# Nanobody design against a Dojkabacteria DNA repair methyltransferase

The target is the methylated-DNA--protein-cysteine methyltransferase of Candidatus Dojkabacteria, or possibly one domain of it.

Target sequence: MSTASDAVFRSLRLVPKGRVVTYGQLASASGIKSARAVGRILHNNPNIETNPCHRVVFADGSLSESFAFGGFEAQYELLRSEGVFFSKNKVDLKISGYHFREVDGSPLS

Starting nanobody (VHH): QVQLVESGGALVQPGGSLRLSCAASGFTVSKNYMRWYRQAPGKEREWVAGMVAGSSIKSYEDSVKGRFTISRDDARNTVYLQMNSLKPEDTAVYYCNVKVKKKYWGQGTQVTVSS

Folding the sequences together gives this model.
Amino acid sequence: MSTASDAVFRSLRLVPKGRVVTYGQLASASGIKSARAVGRILHNNPNIETNPCHRVVFADGSLSESFAFGGFEAQYELLRSEGVFFSKNKVDLKISGYHFREVDGSPLS
Amino acid sequence: QVQLVESGGALVQPGGSLRLSCAASGFTVSKNYMRWYRQAPGKEREWVAGMVAGSSIKSYEDSVKGRFTISRDDARNTVYLQMNSLKPEDTAVYYCNVKVKKKYWGQGTQVTVSS
């Protein structure tokens, strides 16, 4: 509903099946100062079908115990079903990470 | 309080189909991540399929993709597992599962795929 929520969900919709971003990456891509603020917005996601919040992970690749649509196990099983690669129960961001692009097409990292 | 009751398990021939049901009470199926697991004799219980709360999003273990379909009927508070193209390696006791503060399991329903 808010401008910040709209920006976050708009950026989130760019993350393809089989890839993930971190809260920090999503914050940067959305013009939001705080990764924690992004987490609160995602927790209130009205529709996981349009806004794939399961594709957002912590900076070390770990998943959220408080993932709004079923906790850690739901997020894990969804990501595995999408082909995301895990090492030691964390997403391997080198293999499965996604990089947003600048307006000119360059990576936003 | 929270209860899960699986049904529909049977003996079927390879290539056959079955539909399992999981009748739930004490919580709302559509507001929870519902899962099917299976356990073959002498093996650990393994995840088979899941259905995301408040959505049509589904997840599957690789060996059942394209053959099994999870679904739910919100009016009946029931989750289903449609199993097609059954193979002998699908033989197991099938359980549905939910976490509402803690994990709850049904008693299971036996599926046997044998000629």

The site combines the target's helical residues E73, A74, E77, L78 and S81 with the loop residues I48, E49 and F69. The nanobody's CDR1 and CDR3 meet the helical glutamates, CDR2 covers the loops and L78, and the framework reaches E77 and S81. Numbering is sequential along each chain and follows no antibody scheme.

All structures and binding changes here are computed predictions, not observations. Each design is built on and compared with the template, the best sequence so far.

## 1. Y33T/S55G/S56D/S59Y

In CDR1, Y33 packs against target A74 and E77 and hydrogen-bonds to E77. In CDR2, S55 and S56 contact target E49, and S59 touches L78.

Predicted binding is greatly reduced, and the starting template stays. No reliable pose emerges. Losing the tyrosine ring or putting an aspartate near target E49 could each be costly, but the mutations cannot be separated.

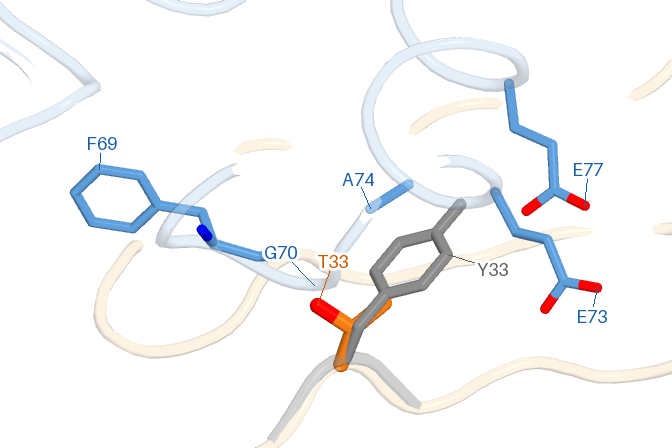
Y33T laid onto the template's pose near target E73, A74 and E77, with the old side chain gray, the new one orange and target residues blue. The close-ups each come from a single predicted structure, whose polar contacts are dashed; the text follows the consensus of the predictions, so the two can differ.

## 2. R35K/V52F/G54L/I57L

R35 in CDR1 forms salt bridges with target E73 and E77. In CDR2, V52 touches target I48, F69 and L78, I57 touches I48 and E49, and G54 has no steady partner.

Predicted binding is stronger, and all four mutations enter the template. The pose shifts: F52 lies against target A74, E77 and L78, L54 reaches F69, and L57 keeps its predecessor's partners. Binder A53 gains a backbone hydrogen bond with target F69. K35 bridges only to E73, while Y33 and framework W47 lose their hydrogen bonds to E77. Better nonpolar coverage may outweigh these polar losses, though no single mutation can be credited.

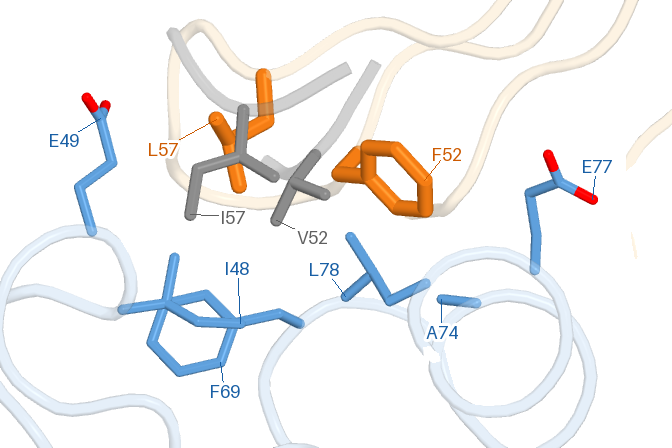
V52F and I57L with target I48, E49, F69, A74, E77 and L78.

## 3. A53P

A53 in CDR2 rests against target F69 and hydrogen-bonds to it, backbone to backbone.

Predicted binding is essentially unchanged, so the template keeps alanine. Proline, which has no backbone NH, lacks that bond but contacts both F69 and G70. Binder S56 gains a backbone hydrogen bond to target E49, while Y33 leaves G70. The gains and losses seem to cancel.

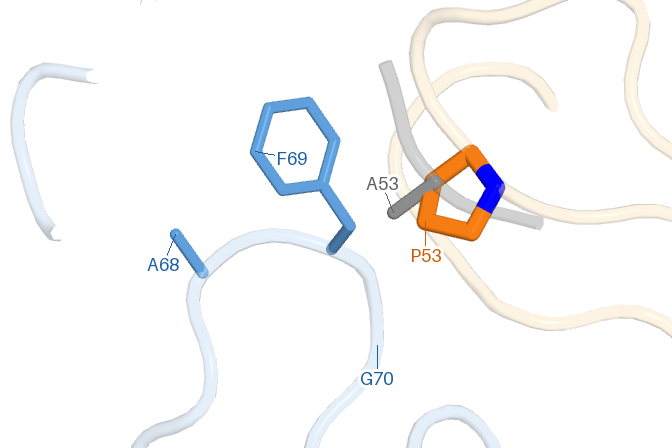
A53P beside target A68, F69 and G70.

## 4. Y33K/S59V

Y33 now sits against target G70, E73 and A74, and S59 against E77.

By the model, this design is far less likely to bind, and it is set aside without a dependable pose. Lysine might seem suited to the nearby glutamates, but a flexible chain probably replaces a flat ring poorly. The branched valine could also be responsible.

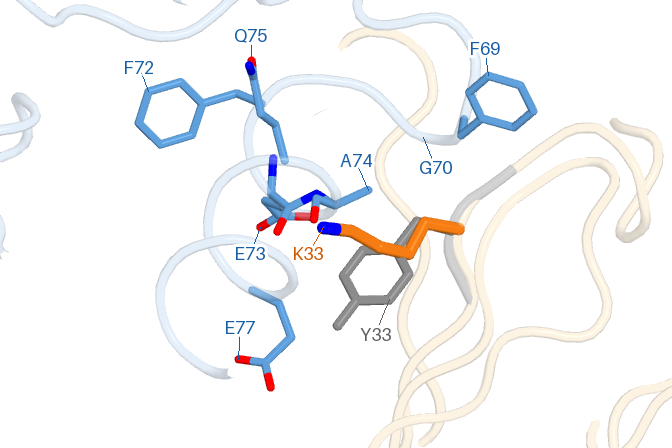
Y33K laid onto the template's pose, near target G70, E73, A74 and E77.

## 5. L57F/S59L

Both mutations enlarge CDR2 side chains. L57 contacts target I48 and E49, and S59 contacts E77.

Predicted binding is much weaker, so neither is kept. F57 additionally reaches target L78, and L59 spreads over E77, L78 and S81. However, binder W47 and F52 lose E77, and L54 loses F69. The added bulk may displace neighbours that already fit well.

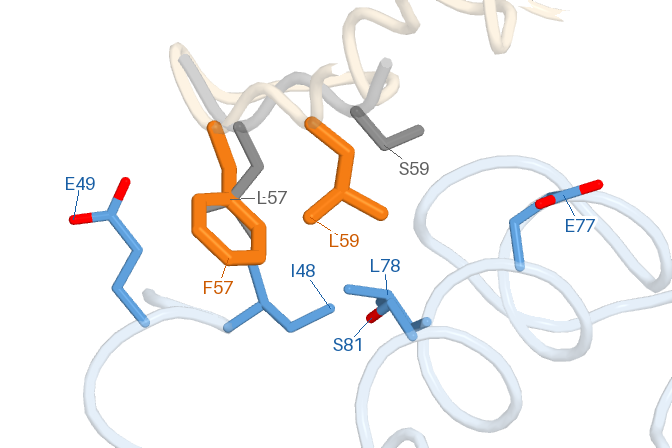
L57F and S59L with target I48, E49, E77, L78 and S81.

## 6. F52P

The ring of F52 covers A74, E77 and L78 on the target helix.

Predicted binding is sharply reduced, and F52 stays. Proline touches only L78. Binder Y33 regains its hydrogen bond to target E77 and K35 its salt bridge, but these do not compensate. Proline probably covers too little surface and may distort the start of CDR2.

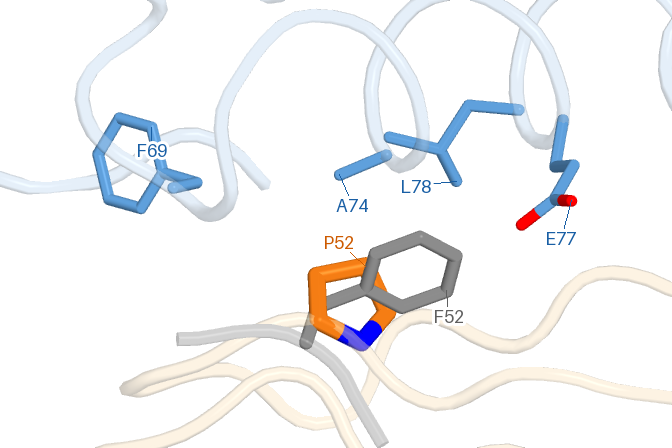
F52P with target F69, A74, E77 and L78.

## 7. F52I/L54W

These mutations alter F52, on target A74, E77 and L78, and L54, on target F69.

The design is much less likely to bind, by the model, and the template stands. With no trustworthy pose, the cause is uncertain. Isoleucine's branching near the backbone and tryptophan's size are both plausible obstacles.

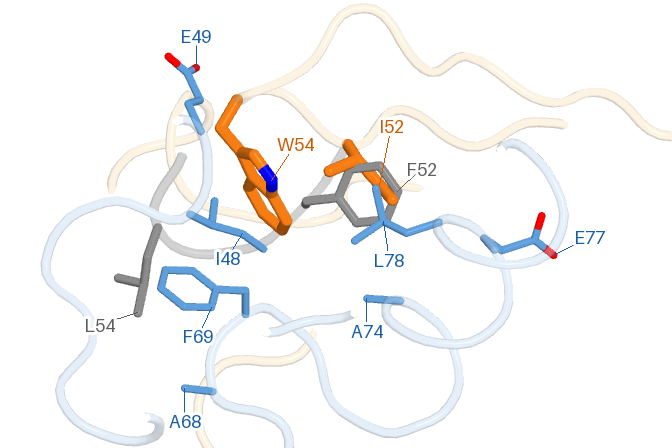
F52I and L54W with target I48, E49, F69, A74, E77 and L78.

## 8. Y33W/F52I/L54V/S56L

Y33 contacts target G70, E73 and A74, and F52 covers A74, E77 and L78. L54 rests on target F69, while S56 only grazes E49.

Predicted binding is far weaker, and the set is dropped. In a shifted pose, W33 meets target E73, A74 and E77, and I52 keeps A74 and L78. V54 makes a backbone hydrogen bond to E49, and L56 lies on I48 and L78. The salt bridge from K35 to target E73 disappears, as does the backbone bond from A53 to F69. The new packing seems a poor exchange for them.

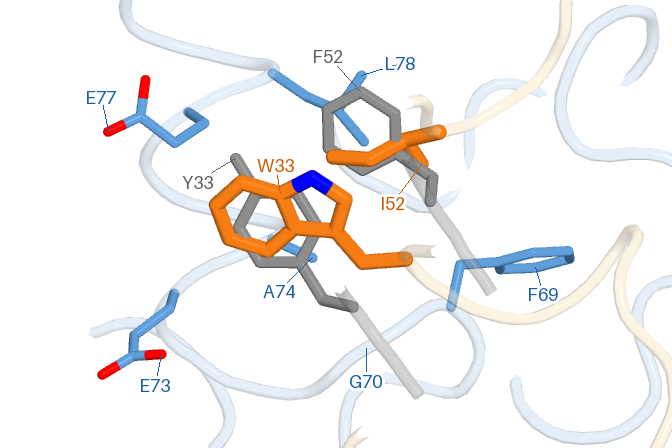
Y33W and F52I with target F69, G70, E73, A74, E77 and L78.

## 9. Y33I/A53N/L54M/S55T

Y33 lies on target G70, E73 and A74. A53 and L54 both contact target F69, A53 also through a backbone hydrogen bond, and S55 brushes I48.

Predicted binding is heavily reduced, leaving the template as it is. The model cannot place this nanobody with confidence. Removing the aromatic ring while setting a polar asparagine beside target F69 may disrupt packing along that loop.

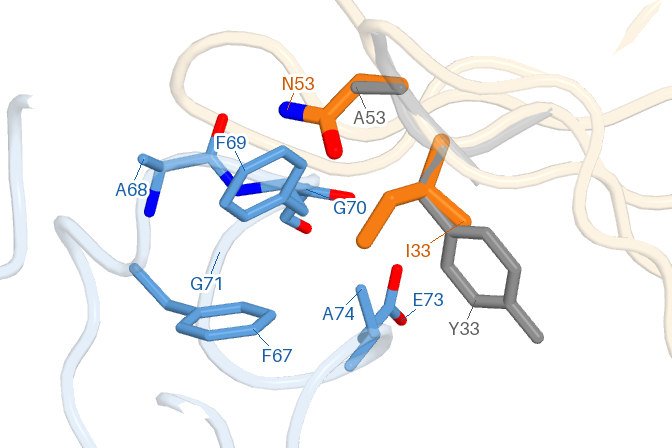
Y33I and A53N laid onto the template's pose, near target F69, G70, E73 and A74.

## 10. Y33F/F52L/S56R/S59R

Y33 touches target G70, E73 and A74, and F52 touches A74, E77 and L78. S56 is marginally in contact with target E49, and S59 sits against E77.

By the model, the design is far less likely to bind and is not carried forward. F33 keeps the tyrosine's partners and adds E77, while L52 retains A74 and L78. R56 forms a salt bridge with target E49, and R59 hydrogen-bonds to S81. Binder W47 loses E77, but these otherwise reasonable contacts do not explain so large a drop.

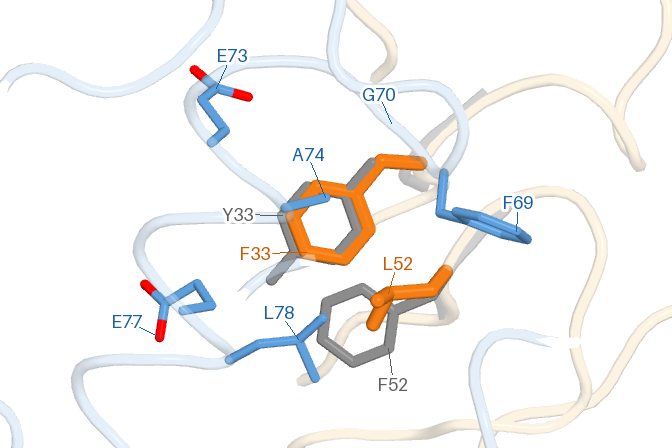
Y33F and F52L with target F69, G70, E73, A74, E77 and L78.

## 11. F52L/K103R

F52 packs against target A74, E77 and L78, and K103 in CDR3 forms a salt bridge with target E73.

Predicted binding is improved, and both mutations join the template. L52 contacts target F67 and L78, and R103 preserves the salt bridge. Target E77 recovers its hydrogen bond from Y33 and its salt bridge from K35. Leucine may leave room for those interactions while still covering nonpolar surface, and arginine may hold E73 better. Neither mutation is tested alone.

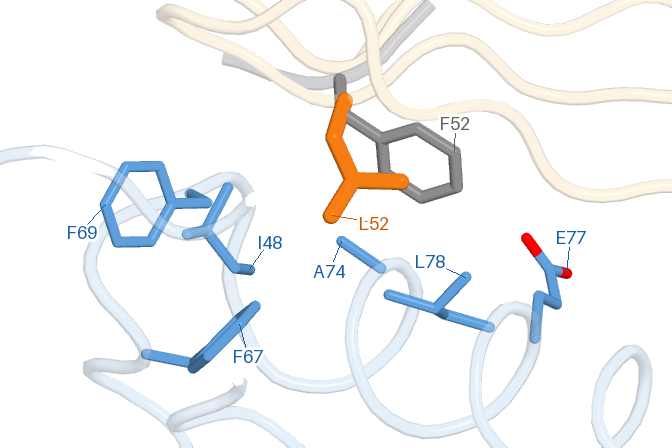
F52L with target I48, F67, F69, A74, E77 and L78.

## 12. L52P

L52 occupies the nonpolar patch formed by target F67 and L78.

Predicted binding is much weaker, with no credible pose, and leucine stays. Together with design 6, this isolates proline as unfavorable here in both templates, probably because of its short reach and constrained backbone.

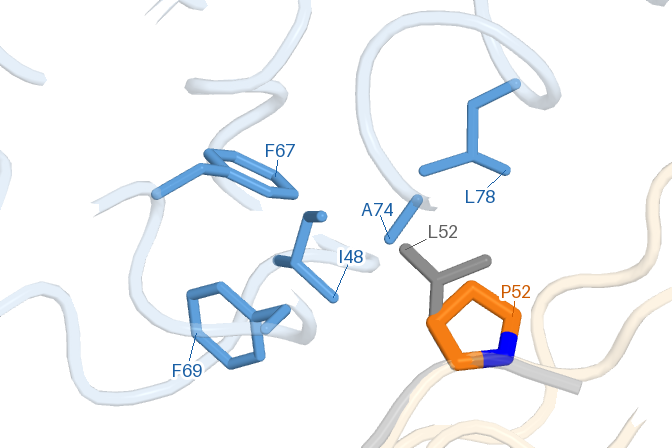
L52P with target I48, F67, F69, A74 and L78.

## 13. S55R/S59R

S55 lightly touches target I48 and E49, and S59 now rests on L78.

Predicted binding is greatly reduced, so both serines remain. The pose moves, and neither arginine finds a salt bridge: R55 makes a backbone hydrogen bond to target E49, and R59 hardly reaches E77. Meanwhile, target E77 loses its bonds to Y33, K35 and W47. Accommodating the long side chains may pull that network apart.

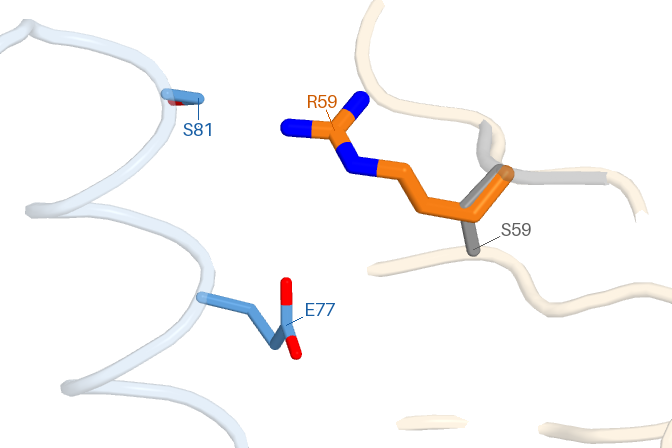
S59R near target E77 and S81, with the old binder laid onto the new pose.

## 14. K35R/L52V

Both mutations restore starting residues. K35 bridges to target E73 and E77, and L52 contacts F67 and L78.

Predicted binding is weaker, though the drop is less severe than in design 13, and the template holds. R35 keeps both salt bridges, and V52 touches target I48, F69 and L78. However, binder A53 comes away from target F69, and Y33 from E73. The pair may seat the loops less well, and either mutation could be the cause.

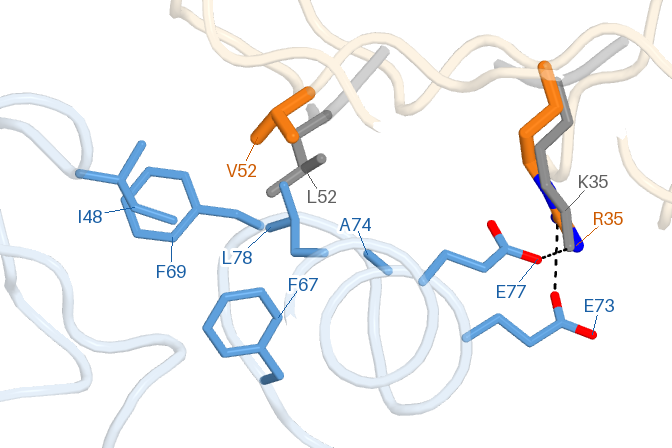
L52V and K35R with target I48, F67, F69, E73, E77 and L78.

## 15. S55D

S55 sits at the edge of the interface, just brushing target I48 and E49.

The design is far less likely to bind, by the model, and serine stays. D55 hydrogen-bonds to the backbone of target I48 and packs against I48 and F69, but its negative charge lies close to E49. Binder S56 also trades its backbone hydrogen bond to E49 for a side-chain one. Charge repulsion probably outweighs the added contacts.

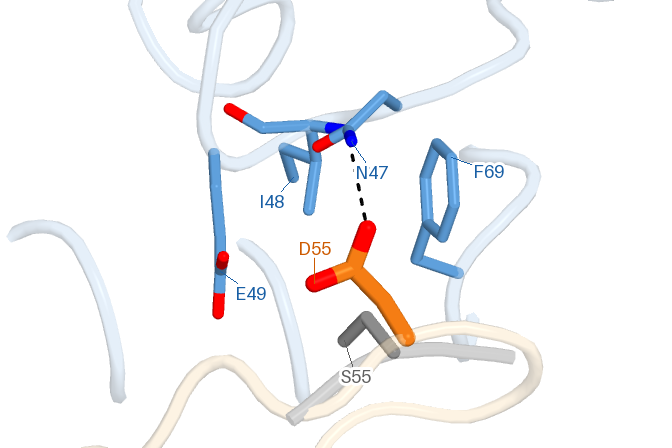
S55D with target N47, I48, E49 and F69.

## 16. A53P

A53 still packs against target F69 and shares a backbone hydrogen bond with it. The template now includes L52 and R103.

Predicted binding is stronger, and proline enters the template. P53 contacts target F69 and G70, while binder L54 leaves F69. The same mutation was neutral in design 3, so its value depends on the surrounding sequence. Proline may stiffen a CDR2 shape that suits L52, although the contacts alone do not establish this.

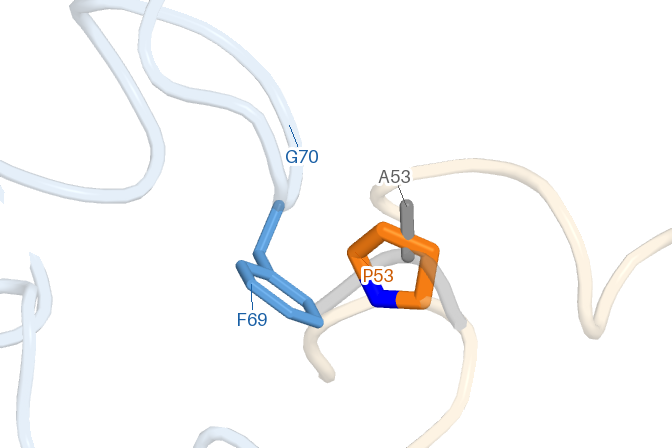
A53P against target F69 and G70.

## What this target wants from a binder

Design 16 is the best overall, carrying R35K/V52L/A53P/G54L/I57L/K103R. Its interface is modelled with confidence, and its predicted binding is much stronger than that of the starting nanobody.

Final sequence: QVQLVESGGALVQPGGSLRLSCAASGFTVSKNYMKWYRQAPGKEREWVAGMLPLSSLKSYEDSVKGRFTISRDDARNTVYLQMNSLKPEDTAVYYCNVKVKKRYWGQGTQVTVSS

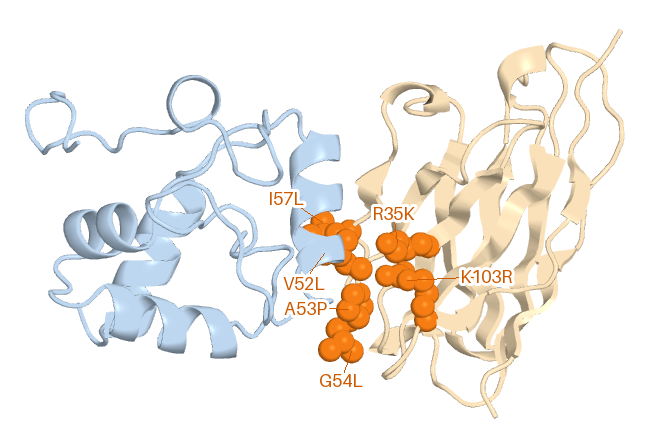
The final complex, with the target pale blue, the binder pale orange and side chains that differ from the start shown as orange spheres.

The predictions favor positive charges and hydrogen-bond donors facing the target's helical glutamates. Binder K35 bridges to E73 and E77, R103 bridges to E73, and Y33 and W47 hydrogen-bond to E77. Framework Y60 and K65 hold target S81.

In CDR2, they favor nonpolar side chains of moderate size: L52 on target A74 and L78, P53 on F69 and G70, and L57 on I48 and E49. L54 is retained but has no steady contact in the final model. Small, neutral serines suit positions 55 and 56 beside target E49, and position 59 beside L78.

The clearest things to avoid are proline at binder position 52 and aspartate at 55. Every design that replaces Y33, S56 or S59 also has much weaker predicted binding, although always alongside other mutations. Added bulk or charge appears to offer little when it disturbs the bonds to target E73 and E77 or the fit against F69.